The starting design is a 124-residue nanobody (VHH) that sits against a strand, a helix and nearby loops of a bacterial DUF5619 domain-containing protein.

Target: MTTCPVLTREMLPEPVDLLLADEALDFSRAKKAAEQRARELCTEPMLLAWHDRAAGRSSPDIVCCREDLPSWLAYGLSRGGDLIIDINDEAFVFVYRRV

Starting design: EVQVVESGGGLVQPGGSLRLSCAASGFSLGGRNIHVAWYRQAPGNQHERVAIIFDNGSTIYRDSVKGRFTISRDNAKNTGYLQMNSLKSEDTAVYYCATERVIGPIGTIERSYWGQGTQVTVSS

Numbering runs sequentially along each chain rather than following an antibody scheme. All structures and outcomes here are computed, not measured, with each effect reflecting how a prediction model rates the interface.

The binder's I52 and F54 in CDR2, and E100 and I109 in CDR3, gather around target L19, while its G107 makes a backbone hydrogen bond to the same residue. Binder I106 lies against the target helix at A33, Q36 and R37, and binder I60 meets target N88. From the framework, Q46 touches target E10, and R49 and R62 form salt bridges with target D89 and E90, respectively.

Each variant is built on and compared with the template, meaning the best design so far.

## Variant 1: G107->M

Binder G107, in CDR3, hydrogen-bonds to target L19, backbone to backbone. With methionine here, the nanobody is less likely to bind, by the model, and the template stays. The variant cannot be placed reliably, so its contacts are unknown. A side chain may obstruct the close approach that the two backbones need.

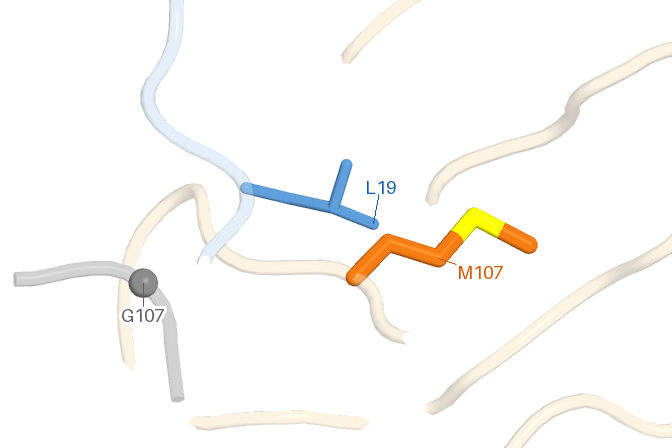
G107->M laid onto the template's pose near target L19, with the old side chain in gray, the new one in orange and target residues in blue. The close-ups each come from a single predicted structure, whose polar contacts are dashed; a bond that most other predictions lack is treated as absent in the text.

## Variant 2: V102->M

V102 in the binder's CDR3 only grazes target L19. The model makes the methionine variant less likely to bind, so valine is kept. No dependable complex emerges, and such a marginal original contact does not explain the loss.

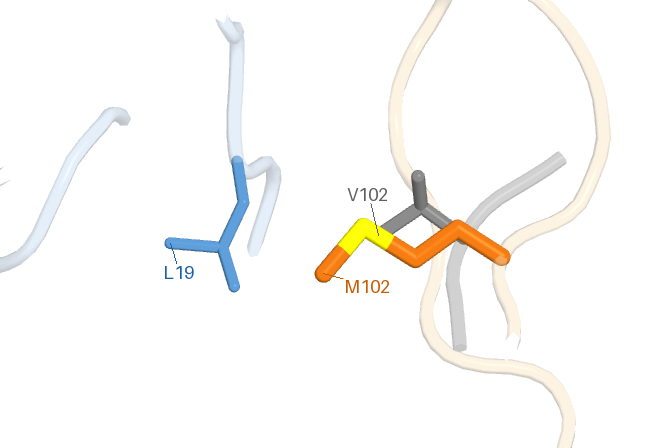
V102->M beside target L19.

## Variant 3: F54->L

The binder's F54, in CDR2, lies across target L19, L20 and A21. Leucine lowers the predicted likelihood of binding and is not adopted. The binding arrangement becomes uncertain. Leucine is still hydrophobic, so the likely shortfall is shape: it lacks the broad face with which a ring can cover this stretch of loop.

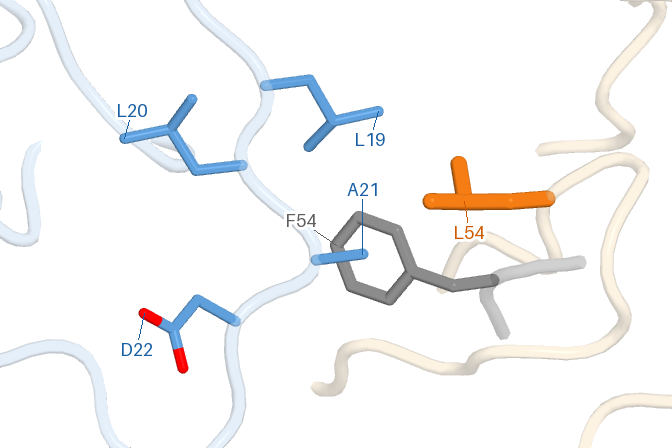
F54->L with target L19, L20, A21 and D22.

## Variant 4: E100->D

Binder E100, in CDR3, rests against target L19, and aspartate offers the same charge with one less methylene. This variant is less likely to bind in the prediction, and E100 stays. The model finds no clear docking position. Reach may be what matters, since the aliphatic stem of glutamate can meet a leucine while holding the charge farther out.

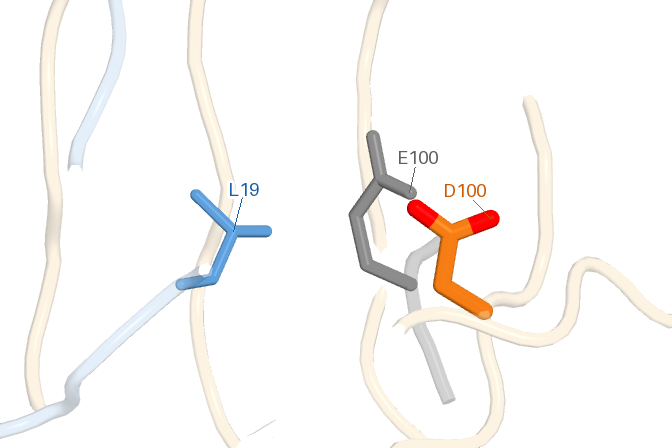
E100->D next to target L19.

## Variant 5: F54->E

This mutation puts an acid in place of the binder ring that covers target L19, L20 and A21. By the model, binding becomes less likely, so the template is unchanged. There is no trustworthy pose to inspect, but a carboxylate against these nonpolar residues would probably shed water without gaining a charged partner.

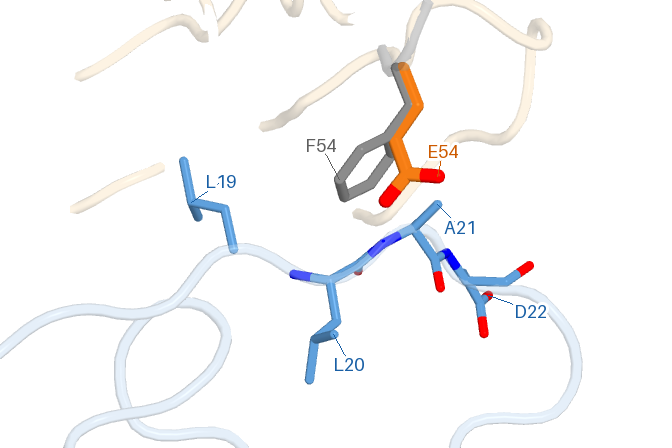
F54->E overlaid on the template's pose, with target L19 through D22.

## Variant 6: G107->N

Asparagine replaces the binder glycine whose backbone pairs with target L19. The result is a design the model considers less likely to bind, and glycine remains. Its placement is unresolved. Asparagine can adopt some of the backbone angles typical of glycine, so its failure alongside methionine suggests that there is little room for a side chain.

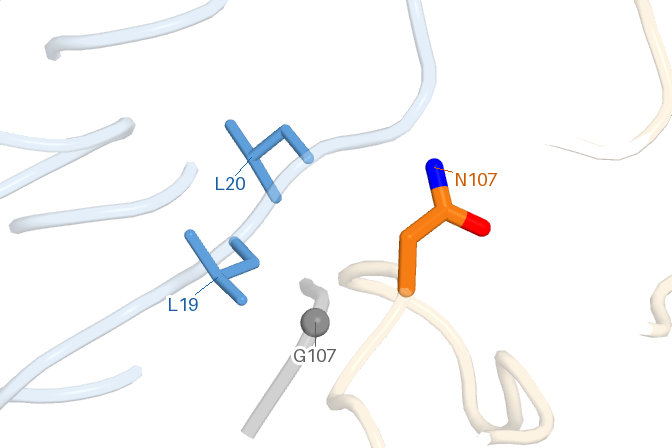
G107->N near target L19 and L20.

## Variant 7: I109->L

Binder I109, in CDR3, contacts target D17 and L19. Its isomer leucine is predicted to make binding less likely and is set aside. The model cannot settle on a complex. With size and hydrophobicity nearly unchanged, branching is the likely difference, affecting either the local fit or the conformation of CDR3.

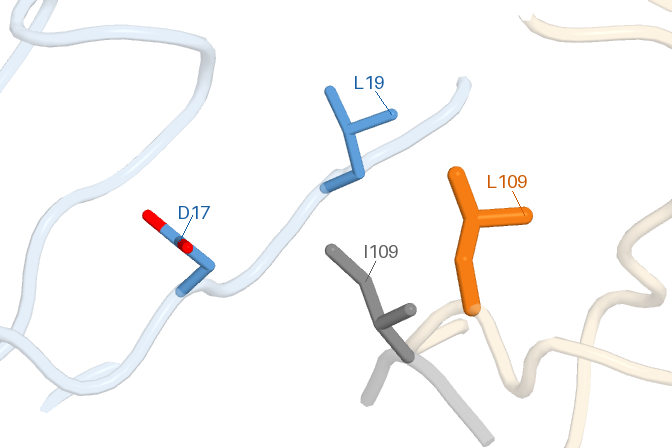
I109->L with target D17 and L19.

## Variant 8: I109->H

Here histidine takes the place of the binder isoleucine beside target D17 and L19. The variant comes out less likely to bind, by the model, so I109 is retained. No reliable contacts can be assigned. Histidine could in principle hydrogen-bond to an aspartate, but its flat, polar ring is probably a poorer partner for the target leucine.

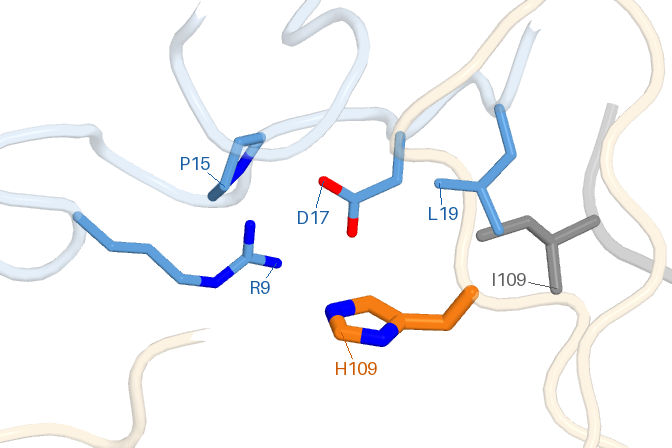
I109->H laid onto the template's pose, with target R9, P15, D17 and L19.

## Variant 9: G107->Y/I109->K

Two CDR3 residues change: G107, bonded to the backbone of target L19, and I109, which touches target D17 and L19. Predicted binding is less likely, and neither mutation is kept. The pose is too uncertain to show whether lysine reaches the target aspartate. The two effects cannot be separated, although both positions have already proved sensitive on their own.

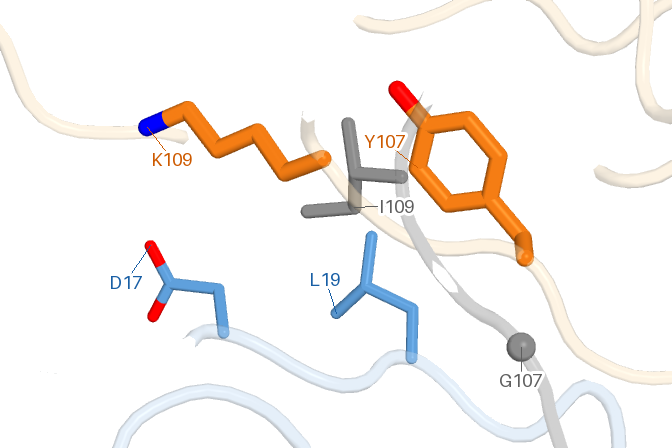
G107->Y/I109->K beside target D17 and L19.

## Variant 10: S58->M

S58, in the binder's CDR2, makes only glancing contact with target A21. With methionine, the design is more likely to bind, by the model, and becomes the template. Binder M58 lies along target A21, D22 and E23. The longer, flexible side chain seems to cover loop surface that serine cannot reach.

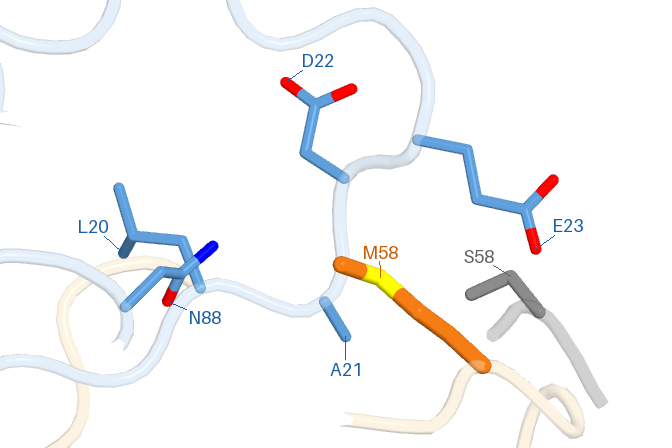
S58->M with target A21, D22, E23 and their neighbours.

## Variant 11: M58->E

Glutamate replaces binder M58, which runs along target A21, D22 and E23. The model finds this variant far less likely to bind, so methionine stays. It yields no convincing pose. The two side chains are similar in length, which points to charge: the new acid would probably be repelled by target D22 and E23.

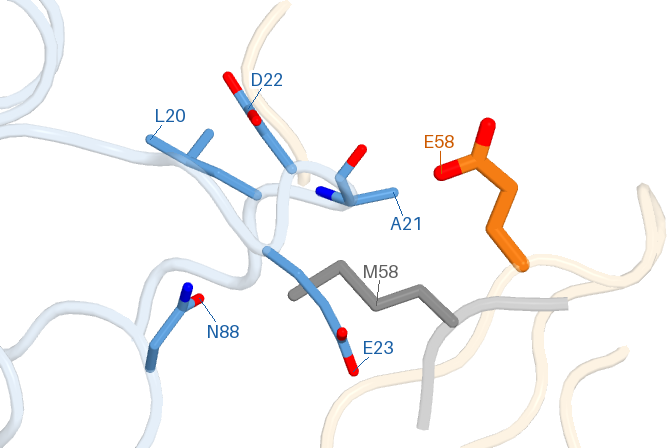
M58->E near target A21, D22, E23 and N88.

## Variant 12: P105->F

The binder's P105, in CDR3, just brushes target L20. Phenylalanine leaves the design about as likely to bind in the model, and the template keeps proline. The new ring makes no consistent contact with the target, which may be why the extra hydrophobic surface earns nothing.

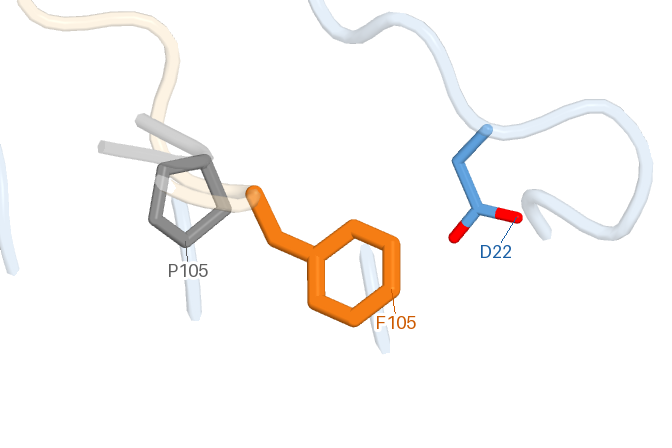
P105->F shown with target D22.

## Variant 13: H35->F

Binder H35, in CDR1, has no stable contact with the target. Changing it to phenylalanine makes binding far more likely, by the model, and the template now carries F35 with M58.

F35 meets target L19 and A21. Binder E100 also regains its contact with target L19, which had lapsed in the previous template, while a salt bridge from binder D63 to target R53 disappears. A nonpolar ring plausibly completes the hydrophobic pocket around the target leucine, outweighing the lost ion pair.

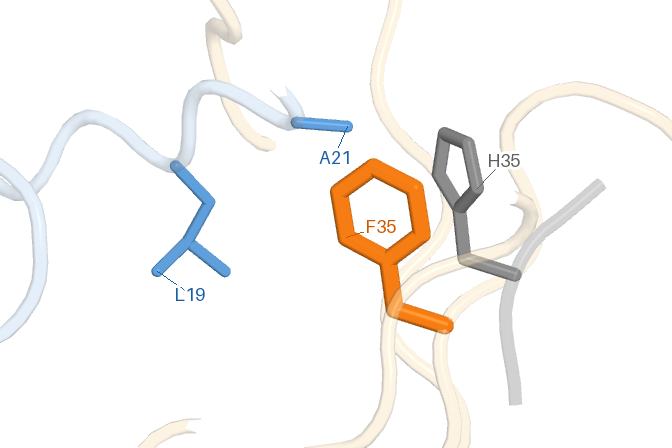
H35->F with target L19 and A21.

## Variant 14: M58->I

Binder M58, against target A21, D22 and E23, is exchanged for another hydrophobic residue. The predicted likelihood of binding falls steeply, and M58 is retained. The variant has no well-defined placement. Hydrophobicity alone is apparently not enough, as the shorter, beta-branched isoleucine may be unable to follow the loop as methionine does.

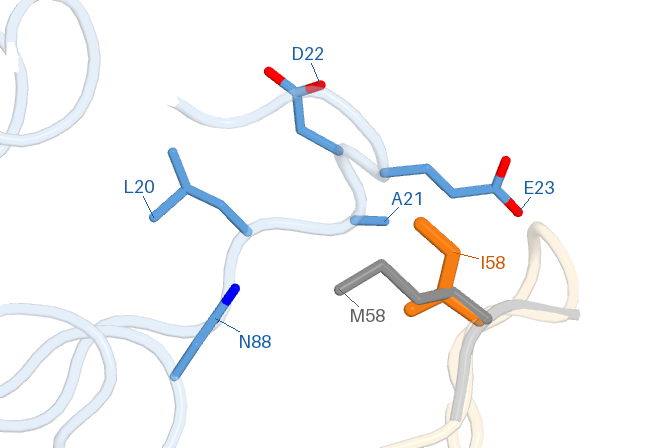
M58->I overlaid on the template's pose, with target L20 through E23 and N88.

## Variant 15: T108->N/I109->V

In the binder's CDR3, T108 lightly touches target L18, R37 and E40, while I109 presses against target L19. Together, these mutations leave the design far less likely to bind, by the model, and both are dropped.

N108 gains a hydrogen bond to target E40, but V109 has no lasting target contact. Binder F35 and I52 also lose target L19, and binder I60 replaces R49 in packing against target D89. Binder K66 ends up near the like-charged target R53. The pocket around L19 appears to loosen by more than the hydrogen bond can repay, though neither mutation can be blamed alone.

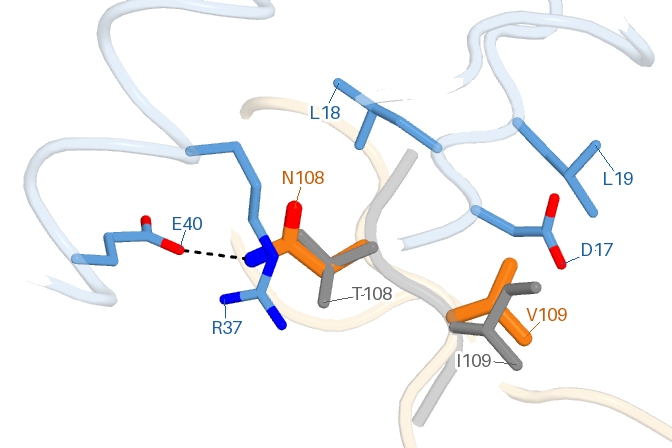
T108->N/I109->V with target D17, L18, L19, R37 and E40.

## Variant 16: F54->L

This mutation returns on the template containing F35 and M58, where binder F54 still spans target L19, L20 and A21. The model rates the variant far less likely to bind, so the ring stays.

This time there is a pose to read, and L54 reaches only target A21. Binder I52 and E100 lose target L19, and binder R49 loses its packing against target D89. New contacts from binder N56, I60 and D63 to target A21, D89 and R53, respectively, do not compensate. The ring probably helps seat the target leucine against the rest of the pocket.

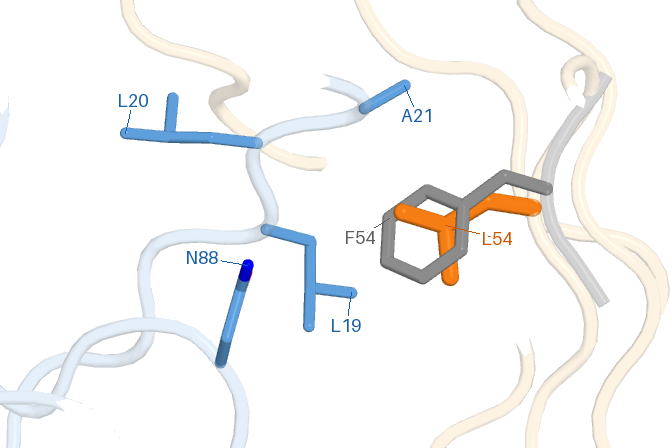
F54->L with target L19, L20, A21 and N88.

## Variant 17: I52->L/T108->V

Binder I52, in CDR2, contacts target L19, and binder T108 skims target L18, R37 and E40. The double variant is more likely to bind, by the model, and takes over as the template.

L52 keeps the contact with target L19, and V108 settles against target R37. Binder I106 adds target L18, and binder I60 adds target D89. Valine swaps the threonine hydroxyl for a methyl, which may suit the aliphatic part of arginine, while leucine may refine the pocket. Either or both could account for the gain.

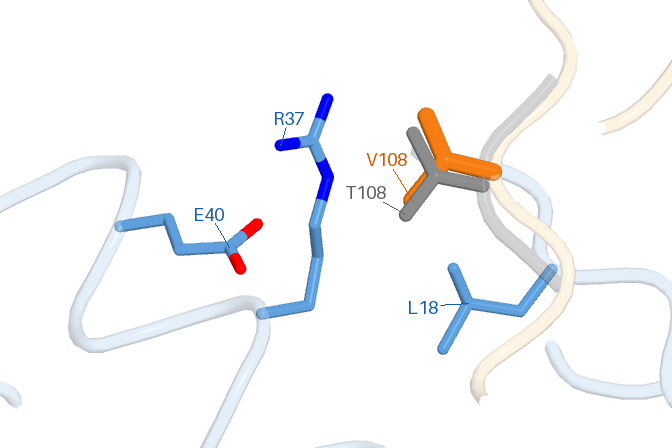
The T108->V mutation with target L18, R37 and E40.

## Variant 18: F54->V

Valine replaces the binder's ring over target L19, L20 and A21. Binding is far less likely according to the model, and F54 is kept. No credible arrangement is found. Like leucine, valine presumably offers too little surface to span the loop.

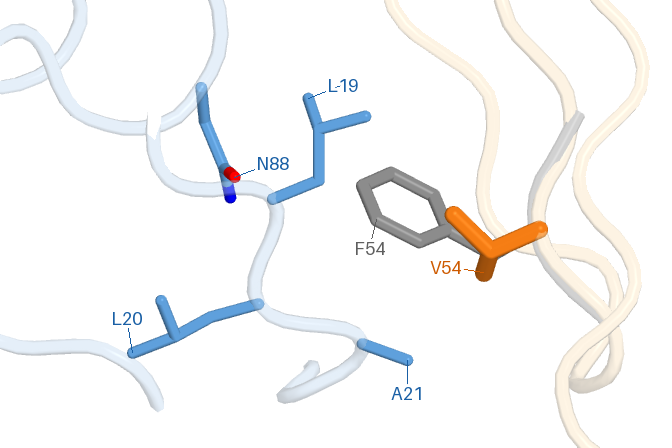
F54->V laid onto the template's pose, with target L19, L20, A21 and N88.

## The final design and what the target wants

The best design overall is variant 17, carrying H35->F/I52->L/S58->M/T108->V. Its interface is predicted with confidence, and by the model it is far more likely to bind than the start.

Final design: EVQVVESGGGLVQPGGSLRLSCAASGFSLGGRNIFVAWYRQAPGNQHERVALIFDNGMTIYRDSVKGRFTISRDNAKNTGYLQMNSLKSEDTAVYYCATERVIGPIGVIERSYWGQGTQVTVSS

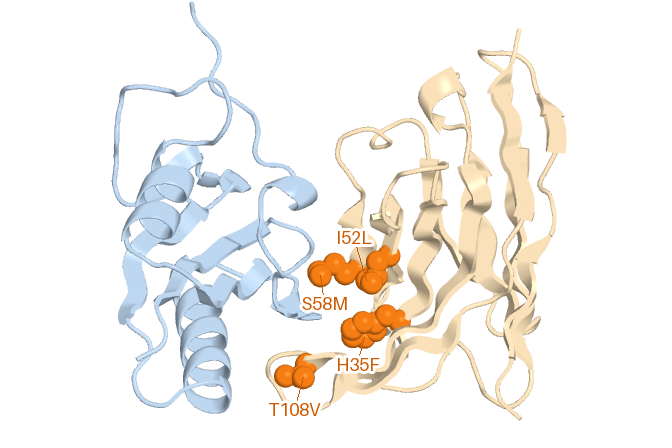
The whole final complex, with the target in pale blue, the binder in pale orange and side chains that differ from the start as orange spheres.

Above all, the predictions favor enclosing target L19. Binder F35, L52, F54 and I109 supply nonpolar walls, R49 and E100 add side-chain contact, and G107 bonds to its backbone. Among the residues tried, the preferred ones are phenylalanine at binder positions 35 and 54, glutamate at 100, glycine at 107 and isoleucine at 109.

Around that core, they favor a long, flexible, uncharged side chain at binder position 58, where methionine finishes against target A21 and E23, and nonpolar I106 and V108 against the target helix. Binder N56 hydrogen-bonds to the backbone of target A21, binder I60 covers target N88 and D89, and binder R49 keeps its salt bridge to D89, although no variant tests these positions.

The predictions argue against a side chain at binder position 107, an acid at 54 or 58, methionine at 102, and anything smaller than the ring at 54. Even conservative mutations such as E100->D, I109->L and M58->I are disfavored, so a side chain here seems to need the proper length and branching as well as suitable chemistry.